The starting design was a 113-residue nanobody modelled against a Bifidobacterium glutamine N5-methyltransferase sequence. All structures and binding effects described here were computed, not measured.

Target: MAEIMTIKLGGRTNFVEEIPYGGGAKRSQYGWEEGMTEDQCWEAAQGWWRLEPGRAIRAKLALVLNNDSEVVAIGRIEGVVKGEDRLWLLGKQDATGYEQWLHKHVNRNRSQNPIAYFDEKRFVKPEDVTAETADIIIDDAKN

Starting design: QVQLQESGGGLVQPGGSLRLSCAASGTLIEYSYMGWYRQAPGKERELVASIGSSGSTDYAESVEGRFTISRDNVKNTLYLQMNSLKPEDTAMYYCRDYRTDSWGQGTQVTVSS

In silico complex, binder last:
Amino acid sequence: MAEIMTIKLGGRTNFVEEIPYGGGAKRSQYGWEEGMTEDQCWEAAQGWWRLEPGRAIRAKLALVLNNDSEVVAIGRIEGVVKGEDRLWLLGKQDATGYEQWLHKHVNRNRSQNPIAYFDEKRFVKPEDVTAETADIIIDDAKN
Amino acid sequence: QVQLQESGGGLVQPGGSLRLSCAASGTLIEYSYMGWYRQAPGKERELVASIGSSGSTDYAESVEGRFTISRDNVKNTLYLQMNSLKPEDTAMYYCRDYRTDSWGQGTQVTVSS
């Protein structure tokens, strides 16, 4: 049974000084803001997360969601890179075959965890996305 | 540890061309968002060009149409082809790997008649 991984980004956060980010890196900003490209959104979602690597690698796709739960990028995971206590997703932004899901919304569970997985069968198929299937591509009531 | 080493800078006349290289080790640039930045004396470092894991590219307005970012995943090397160079392109050029927020030490480009 194939799963779709979702990664929910917080809104843009800026720091006066660089802070530890993960994998030995430091950053003065992270999160999502209007105007980011799909590749920028994917990069922002690649790490560093506490997650189970096997489940992540087995996911069919990873959907990057902004703070409004809008799909802002789609990526494919090929592996992980282990940092100290977090993982970075070794994967590429690639929406091929799923472009119709971009800018649609995912009503995911109420978990505070940025990472959540859903059975692929719960998603509206890309070819079935129409004006009538509206803005939402998953039925949250079927958790 | 990630190491980035720029090369290919030099002195060139206006209208000339240079190709910068950034050899990477300790990271696979194929899966990374990568960028070229430049810093002229007395100015802040600015983004010049970037390339995402999809291969999609983005450029600063001041260089669009003149500069081309690319990478060779086999050599694990990022490139910046700079054509139609102008005196205002004079700067120290740096490559950046966003995953580890790693920077090279830079290569100087000087455009002067």
């Amino acid at each position: 049974m194939a799963e779709i991984m979702t990664i929910k980004l917080g809104g843009r956060t800026n720091f006066v000084e660089e802070i530890p980010y993960g994998g030995g890196a430091k950053r003065s900003q992270y999160g999502w803001e209007e105007g980011m490209t799909e590749d920028q959104c994917w990069e922002a979602a690649q790490g560093w997360w506490r997650l189970e690597p096997g489940r992540a690698i087995r996911a069919k796709l990873a959907l990057v969601l902004n703070n409004d739960s809008e799909v802002v990028a789609i990526g494919r995971i090929e592996g992980v890179v282990k940092g100290e206590d977090r993982l970075w997703l070794l994967g590429k932004q690639d929406a091929t075959g799923y472009e119709q899901w971009l800018h649609k919304h995912v009503n995911r569970n109420r978990s505070q965890n940025p990472i959540a997985y859903f059975d692929e069968k719960r998603f509206v198929k890309p070819e079935d996305v129409t004006a009538e299937t509206a803005d939402i591509i998953i039925d949250d009531a079927k958790n | 540890q990630v190491q980035l080493q720029e090369s290919g800078g030099g002195l060139v006349q206006p209208g000339g061309s240079l190709r910068l290289s950034c050899a990477a080790s300790g990271t696979l640039i194929e899966y990374s968002y990568m960028g070229w930045y430049r810093q002229a004396p007395g100015k802040e470092r600015e983004l010049v060009a970037s390339i995402g894991s999809s291969g999609s590219t983005d450029y600063a307005e001041s260089v669009e149409g003149r500069f081309t970012i690319s990478r060779d995943n086999v050599k694990n090397t990022l490139y910046l082809q700079m054509n139609s160079l102008k005196p205002e392109d004079t700067a120290m050029y740096y490559c950046r790997d966003y995953r580890t927020d790693s920077w090279g030490q830079g290569t100087q480009v000087t455009v002067s008649s």

Residues are numbered sequentially along each chain, not by an antibody scheme. In CDR1, binder Glu30 formed a salt bridge with target Lys92. Binder Tyr31 lay against strand residues Glu78, Leu90, Gly91 and Lys92 and hydrogen-bonded to Glu78 and, through its backbone, Gln46. Binder Tyr33 rested on a helix bearing Asp39, Gln40 and Glu43. CDR2 met the target's Asp39, Lys92 and Gln93, while CDR3 reached Ala25, Arg27 and Trp88.

Each design added swaps to the working design, the best so far, and was compared with it. Swapped residues belong to the binder, and their contact partners to the target.

## Design 1

E30D/D58Y shortened CDR1's salt-bridge partner for Lys92 and replaced Asp58, a CDR2 residue without a steady contact. The resulting sequence was predicted to bind much more loosely. It had no reliable pose. Aspartate may have fallen short of Lys92, although the tyrosine could also have been responsible.

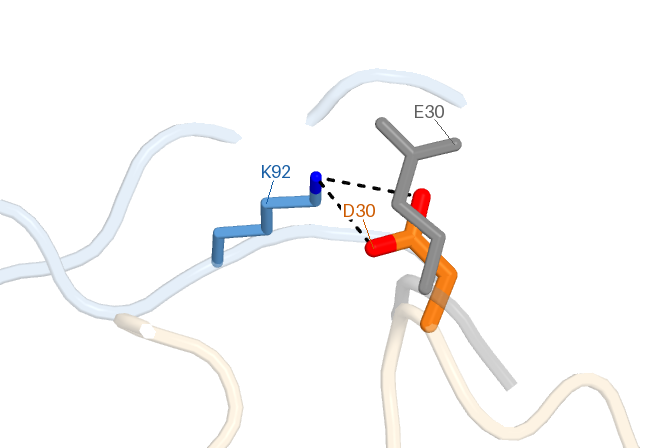
E30D beside target Lys92, with the old side chain gray, the new one orange and target residues blue. These views use one predicted model apiece and draw its polar contacts as dashes; only those that persist from model to model count as bonds in the text.

## Design 2

S53T/S56R altered two CDR2 serines. Ser53 had lain against Lys92 and hydrogen-bonded to the Gln93 backbone, while Ser56 had only grazed Asp39. The takeaway was that predicted binding improved, and this became the working design.

Thr53 kept the serine's contacts and added packing against Trp42, plausibly through its extra methyl group. Arg56 formed salt bridges with Glu38 and Asp39 and a hydrogen bond to Gln93. A long, positive side chain appeared to suit this acidic stretch of helix, though the swaps' separate contributions were unresolved.

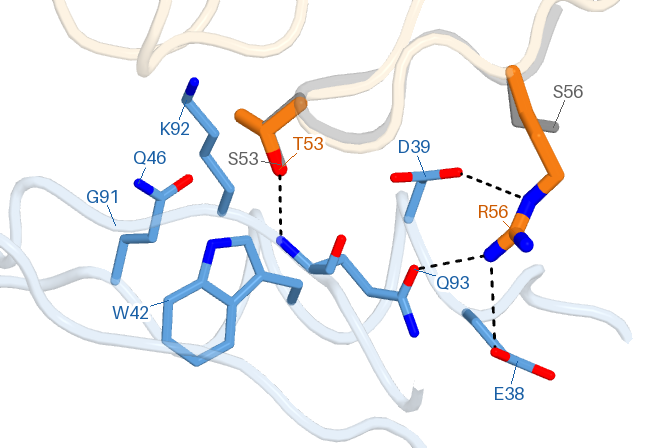
S53T/S56R with target Glu38, Asp39, Trp42, Lys92 and Gln93.

## Design 3

Y33S/Y98N replaced two tyrosines. Tyr33 had covered Asp39, Gln40 and Glu43, while CDR3's Tyr98 had leaned on Glu43 and made a backbone hydrogen bond to Arg27. With these swaps introduced, computed affinity fell. Both smaller residues merely brushed Glu43, and the Arg27 bond was gone, suggesting that the rings had supplied useful coverage of the helix.

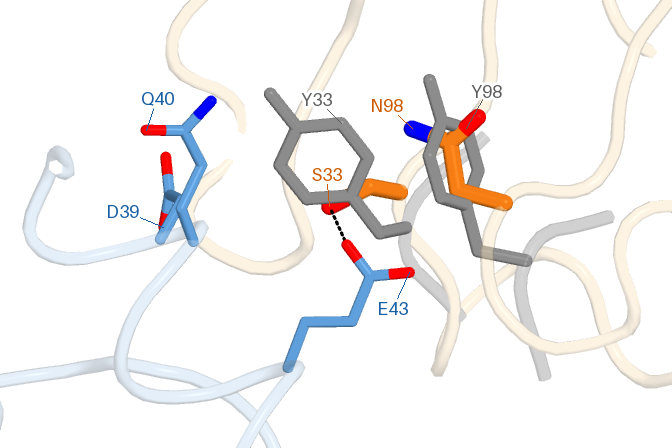
Y33S/Y98N with target Asp39, Gln40 and Glu43.

## Design 4

E30Q/T53N neutralized Glu30, which paired with Lys92 but also lay near the like-charged Glu78, and replaced Thr53 beside Trp42 and Lys92. In predicted binding, this was a large regression from the working design. No dependable pose emerged. Any relief of repulsion may have been outweighed by losing the salt bridge or threonine's compact fit.

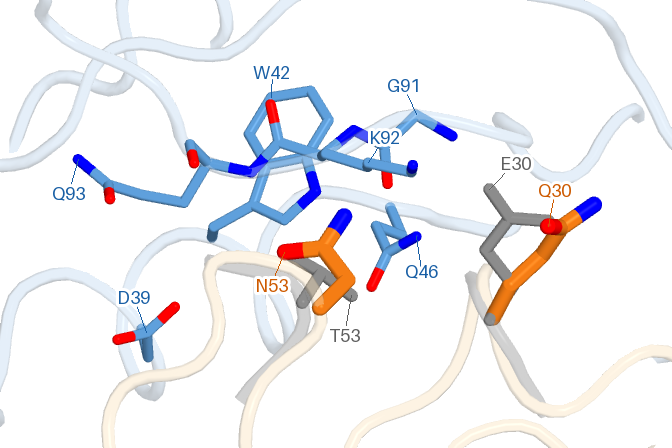
T53N/E30Q laid onto the working design's pose, with target Trp42, Lys92 and Gln93.

## Design 5

D58L/T100Y changed two peripheral residues: Asp58 had skimmed Thr37, and Thr100 in CDR3 had scarcely reached Ala25. Affinity was expected to increase, and both swaps were carried forward into the working design.

Tyr100 packed against Ala25 and Trp48, where a broad aromatic ring could bury nonpolar surface. Leu58 made only glancing contact with Thr37 and Gln40. The contacts pointed to the tyrosine, but removing a negative charge near the acidic helix may also have helped.

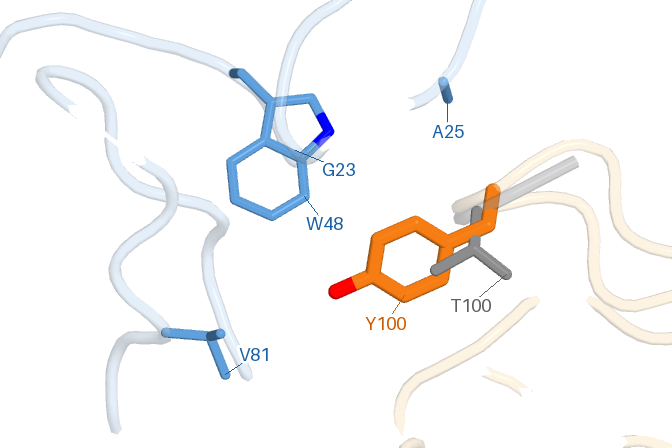
T100Y with target Gly23, Ala25, Trp48 and Val81.

## Design 6

R99A/D101W removed two CDR3 charges. Arg99 had rested on Trp88, and Asp101 had sat near the similarly negative Glu18. The sequence containing these swaps was predicted to bind far more loosely.

Ala99 still touched Trp88 and gained a backbone hydrogen bond to Trp48, while Trp101 lay against Arg27 and Gln29. Elsewhere, binder Ser54 lost its packing on Gln93. These contacts did not readily explain so large a decline.

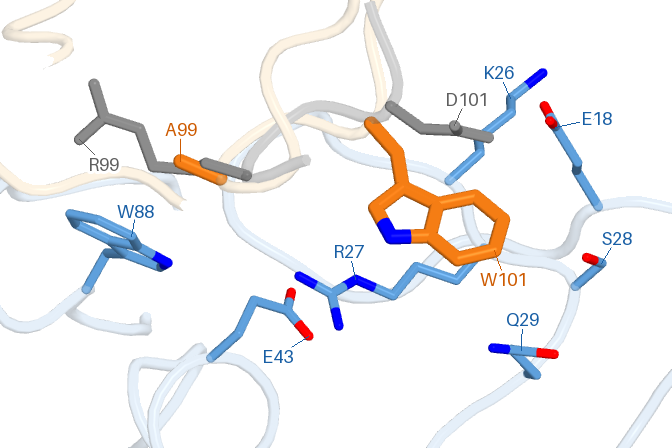
R99A/D101W with target Glu18, Arg27, Gln29 and Trp88.

## Design 7

Y33R/Y98I replaced the two rings flanking Glu43 with a positive side chain and a branched hydrophobic one. Here, predicted binding deteriorated sharply. The binder could not be placed with confidence. Although the helix was acidic, added positive charge apparently could not make up for losing both tyrosines.

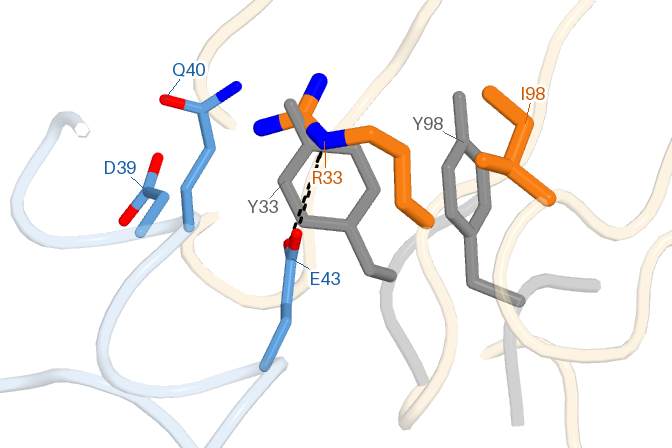
Y33R/Y98I with target Asp39, Gln40 and Glu43.

## Design 8

Y33N/Y100I exchanged the tyrosine on the helix and the one against Ala25 and Trp48. With this pair introduced, modelled affinity fell.

Asn33 touched Asp39 and hydrogen-bonded to its backbone, but missed Gln40 and Glu43. Ile100 retained only Ala25, and binder Tyr98 lost its contacts with Arg27 and Glu43. One new hydrogen bond seemed a poor trade for the rings' wider reach.

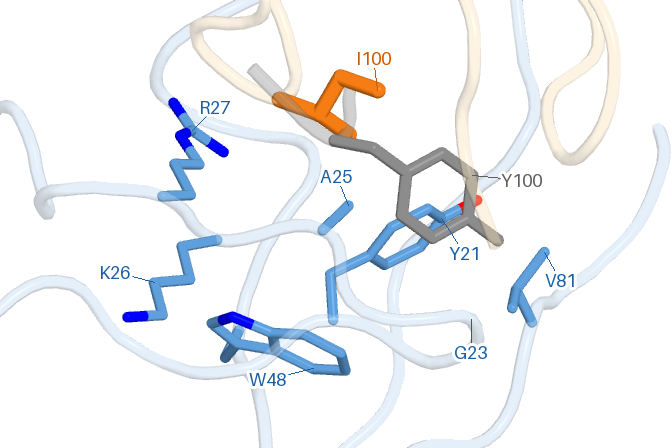
Y100I with target Ala25, Arg27 and Trp48.

## Design 9

T53A/Y100R trimmed the threonine that met Trp42, Lys92 and Gln93, and put a charge in place of the ring on Ala25 and Trp48. The prediction was a major step back from the working design, with no credible pose. Alanine lacked threonine's hydroxyl and bulk, and arginine may have suited the nonpolar patch poorly.

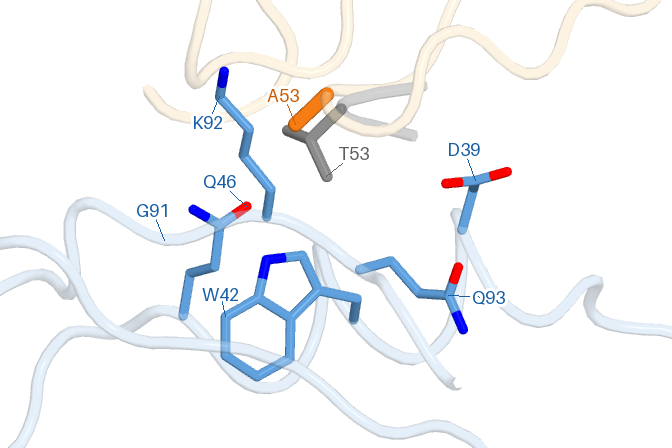
T53A laid onto the working design's pose, with target Trp42, Lys92 and Gln93.

## Design 10

S32G/Y98E changed CDR1's Ser32, which had no consistent contact, and Tyr98, which met Arg27 and Glu43. Affinity was expected to decrease greatly. The model settled on no clear pose. Glutamate may have been repelled by Glu43, and glycine may have loosened the loop between binder Tyr31 and Tyr33.

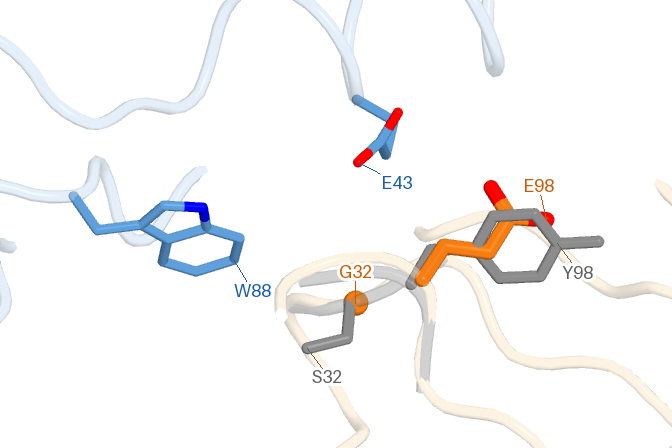
Y98E/S32G laid onto the working design's pose, with target Glu43 and Trp88.

## Design 11

T53S/R56Y restored serine beside Trp42 and Lys92 and replaced the arginine paired with Glu38 and Asp39. This sequence was predicted to bind much less tightly, and its placement was uncertain. Ser53 had been compatible with the starting pose, so suspicion fell more on Tyr56, which was bulky and could form no salt bridges.

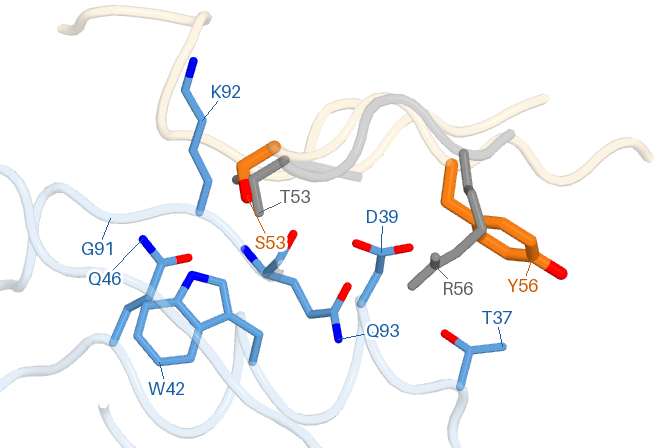
T53S/R56Y laid onto the working design's pose, with target Asp39, Trp42 and Gln93.

## Design 12

Y33Q/R99Q put glutamine in place of both the ring on the helix and the arginine against Trp88. The upshot was a steep deterioration in computed binding. No trustworthy pose was found. Flexible, neutral amides may have substituted poorly for the flat packing surfaces of tyrosine and arginine.

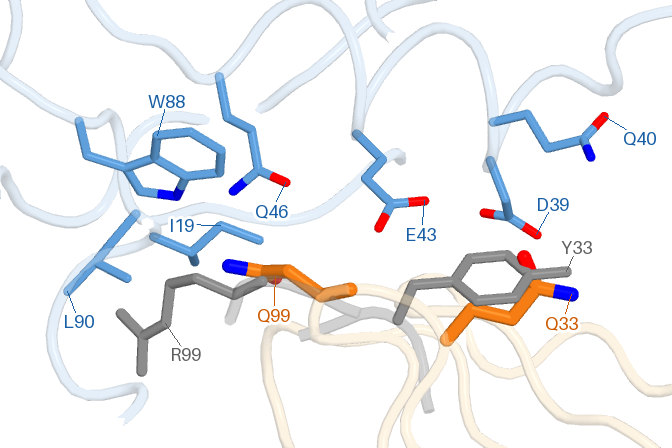
R99Q/Y33Q with target Asp39, Gln40, Glu43 and Trp88.

## Design 13

Y33F/S54A removed two hydroxyls near Asp39. Tyr33 had packed there, while Ser54 had hydrogen-bonded to it through both backbone and side chain and touched Gln93. With these swaps, predicted affinity fell markedly, and no pose was convincing. Keeping a ring at position 33 was not enough, suggesting that one or both hydroxyls mattered on this polar surface.

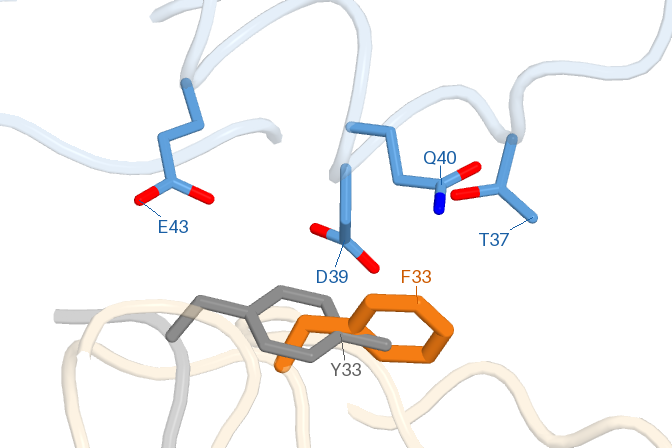
Y33F with target Asp39, Gln40 and Glu43.

## Design 14

G52F/L58I enlarged CDR2's Gly52, which had just reached Asp39, and reshaped Leu58 at the fringe near Thr37 and Gln40. Modelled binding regressed far below that of the working design. The complex lacked a well-defined pose. Crowding by phenylalanine seemed a likelier cause than the conservative isoleucine swap.

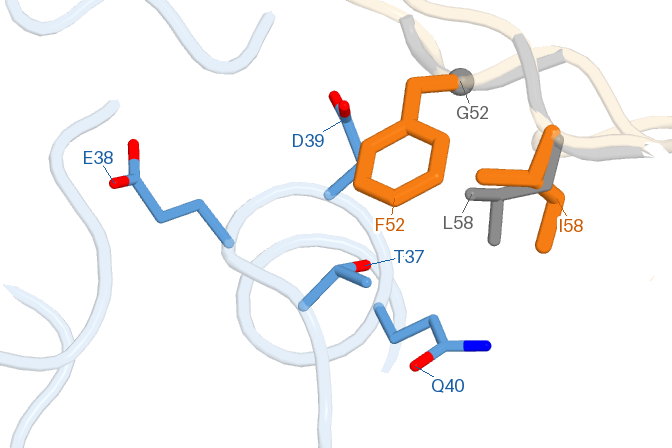
G52F/L58I laid onto the working design's pose, with target Thr37, Asp39 and Gln40.

## Design 15

Y33F/S54G again took the hydroxyl from the ring on the helix, this time removing the entire serine side chain that bonded to Asp39. Affinity was expected to drop substantially, and no reliable pose was obtained. Glycine, like alanine, could not supply that side-chain bond, but Phe33 accompanied both and could equally have been the cause.

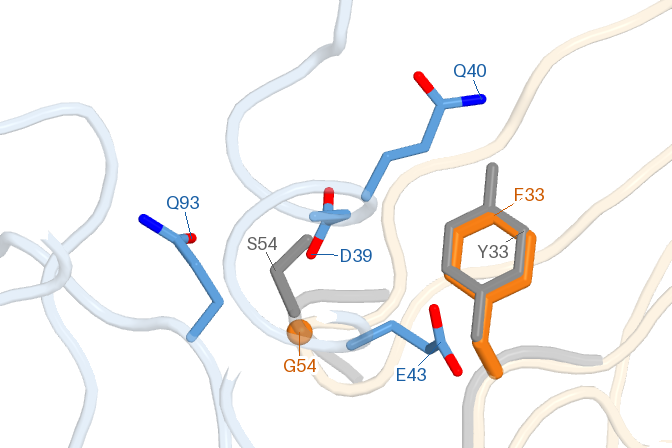
Y33F/S54G laid onto the working design's pose, with target Asp39, Glu43 and Gln93.

## Design 16

T53S/Y100T returned two positions to their starting residues, replacing the threonine against Trp42 and Lys92 and the tyrosine against Ala25 and Trp48. The sequence was predicted to bind more loosely.

Ser53 kept Lys92 and the bond to the Gln93 backbone, and Thr100 kept Ala25, but neither reached its tryptophan. Binder Arg99 gained a backbone hydrogen bond to Glu43, which apparently did not offset the lost packing.

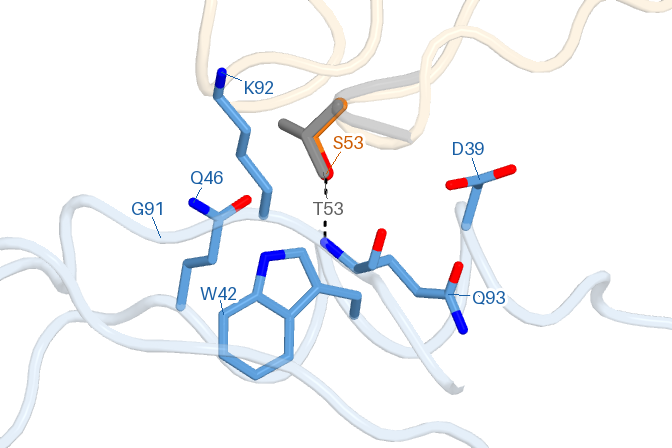
T53S with target Trp42, Lys92 and Gln93.

## Design 17

Y33Q/G52K replaced the ring covering Asp39, Gln40 and Glu43 and put lysine at the glycine bordering Asp39. Predicted binding deteriorated severely, leaving the binder's position unresolved. Lysine, like phenylalanine, may have been too large for position 52, although Gln33 had also appeared in an earlier design without a clear pose.

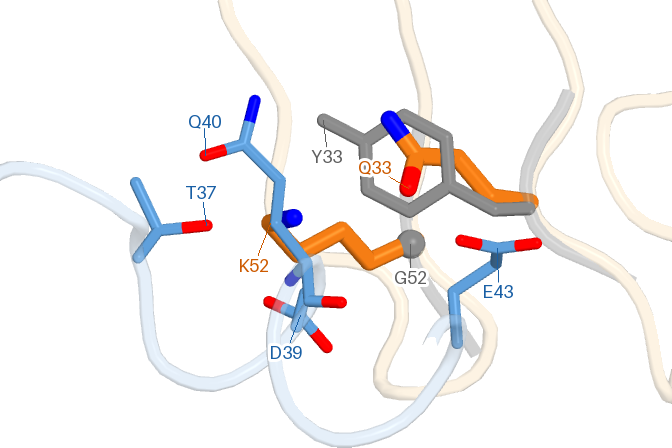
Y33Q/G52K laid onto the working design's pose, with target Asp39, Gln40 and Glu43.

## The final design and the target's preferences

Design 5 was the best overall, carrying S53T/S56R/D58L/T100Y. It was predicted to bind far better than the start, with moderate confidence in the modelled interface.

Final design: QVQLQESGGGLVQPGGSLRLSCAASGTLIEYSYMGWYRQAPGKERELVASIGTSGRTLYAESVEGRFTISRDNVKNTLYLQMNSLKPEDTAMYYCRDYRYDSWGQGTQVTVSS

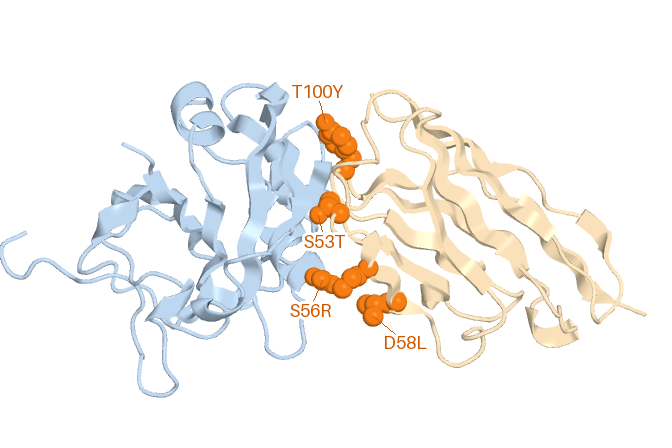
The final complex, with the target pale blue, the binder pale orange and side chains that differ from the start as orange spheres.

Because swaps always came in pairs, preferences at single positions remained inferences. Along the target's acidic helix, the predictions favored binder Arg56 for salt bridges to Glu38 and Asp39, Ser54 for hydrogen bonds to Asp39, and tyrosines at 33 and 98 to cover the surface around Glu43. They also favored contact with the target's tryptophans: compact Thr53 at Trp42, aromatic Tyr100 at Trp48 and long Arg99 at Trp88. Near target Lys92, binder Glu30 supplied a complementary charge, and Tyr31, never varied, packed along the strand.

The predictions argued against replacing Tyr33, enlarging Gly52, shortening or neutralizing Glu30, stripping the hydroxyls near Asp39, or placing an acid beside Glu43. They favored keeping the established contacts while extending lightly engaged side chains toward nearby acidic or aromatic partners.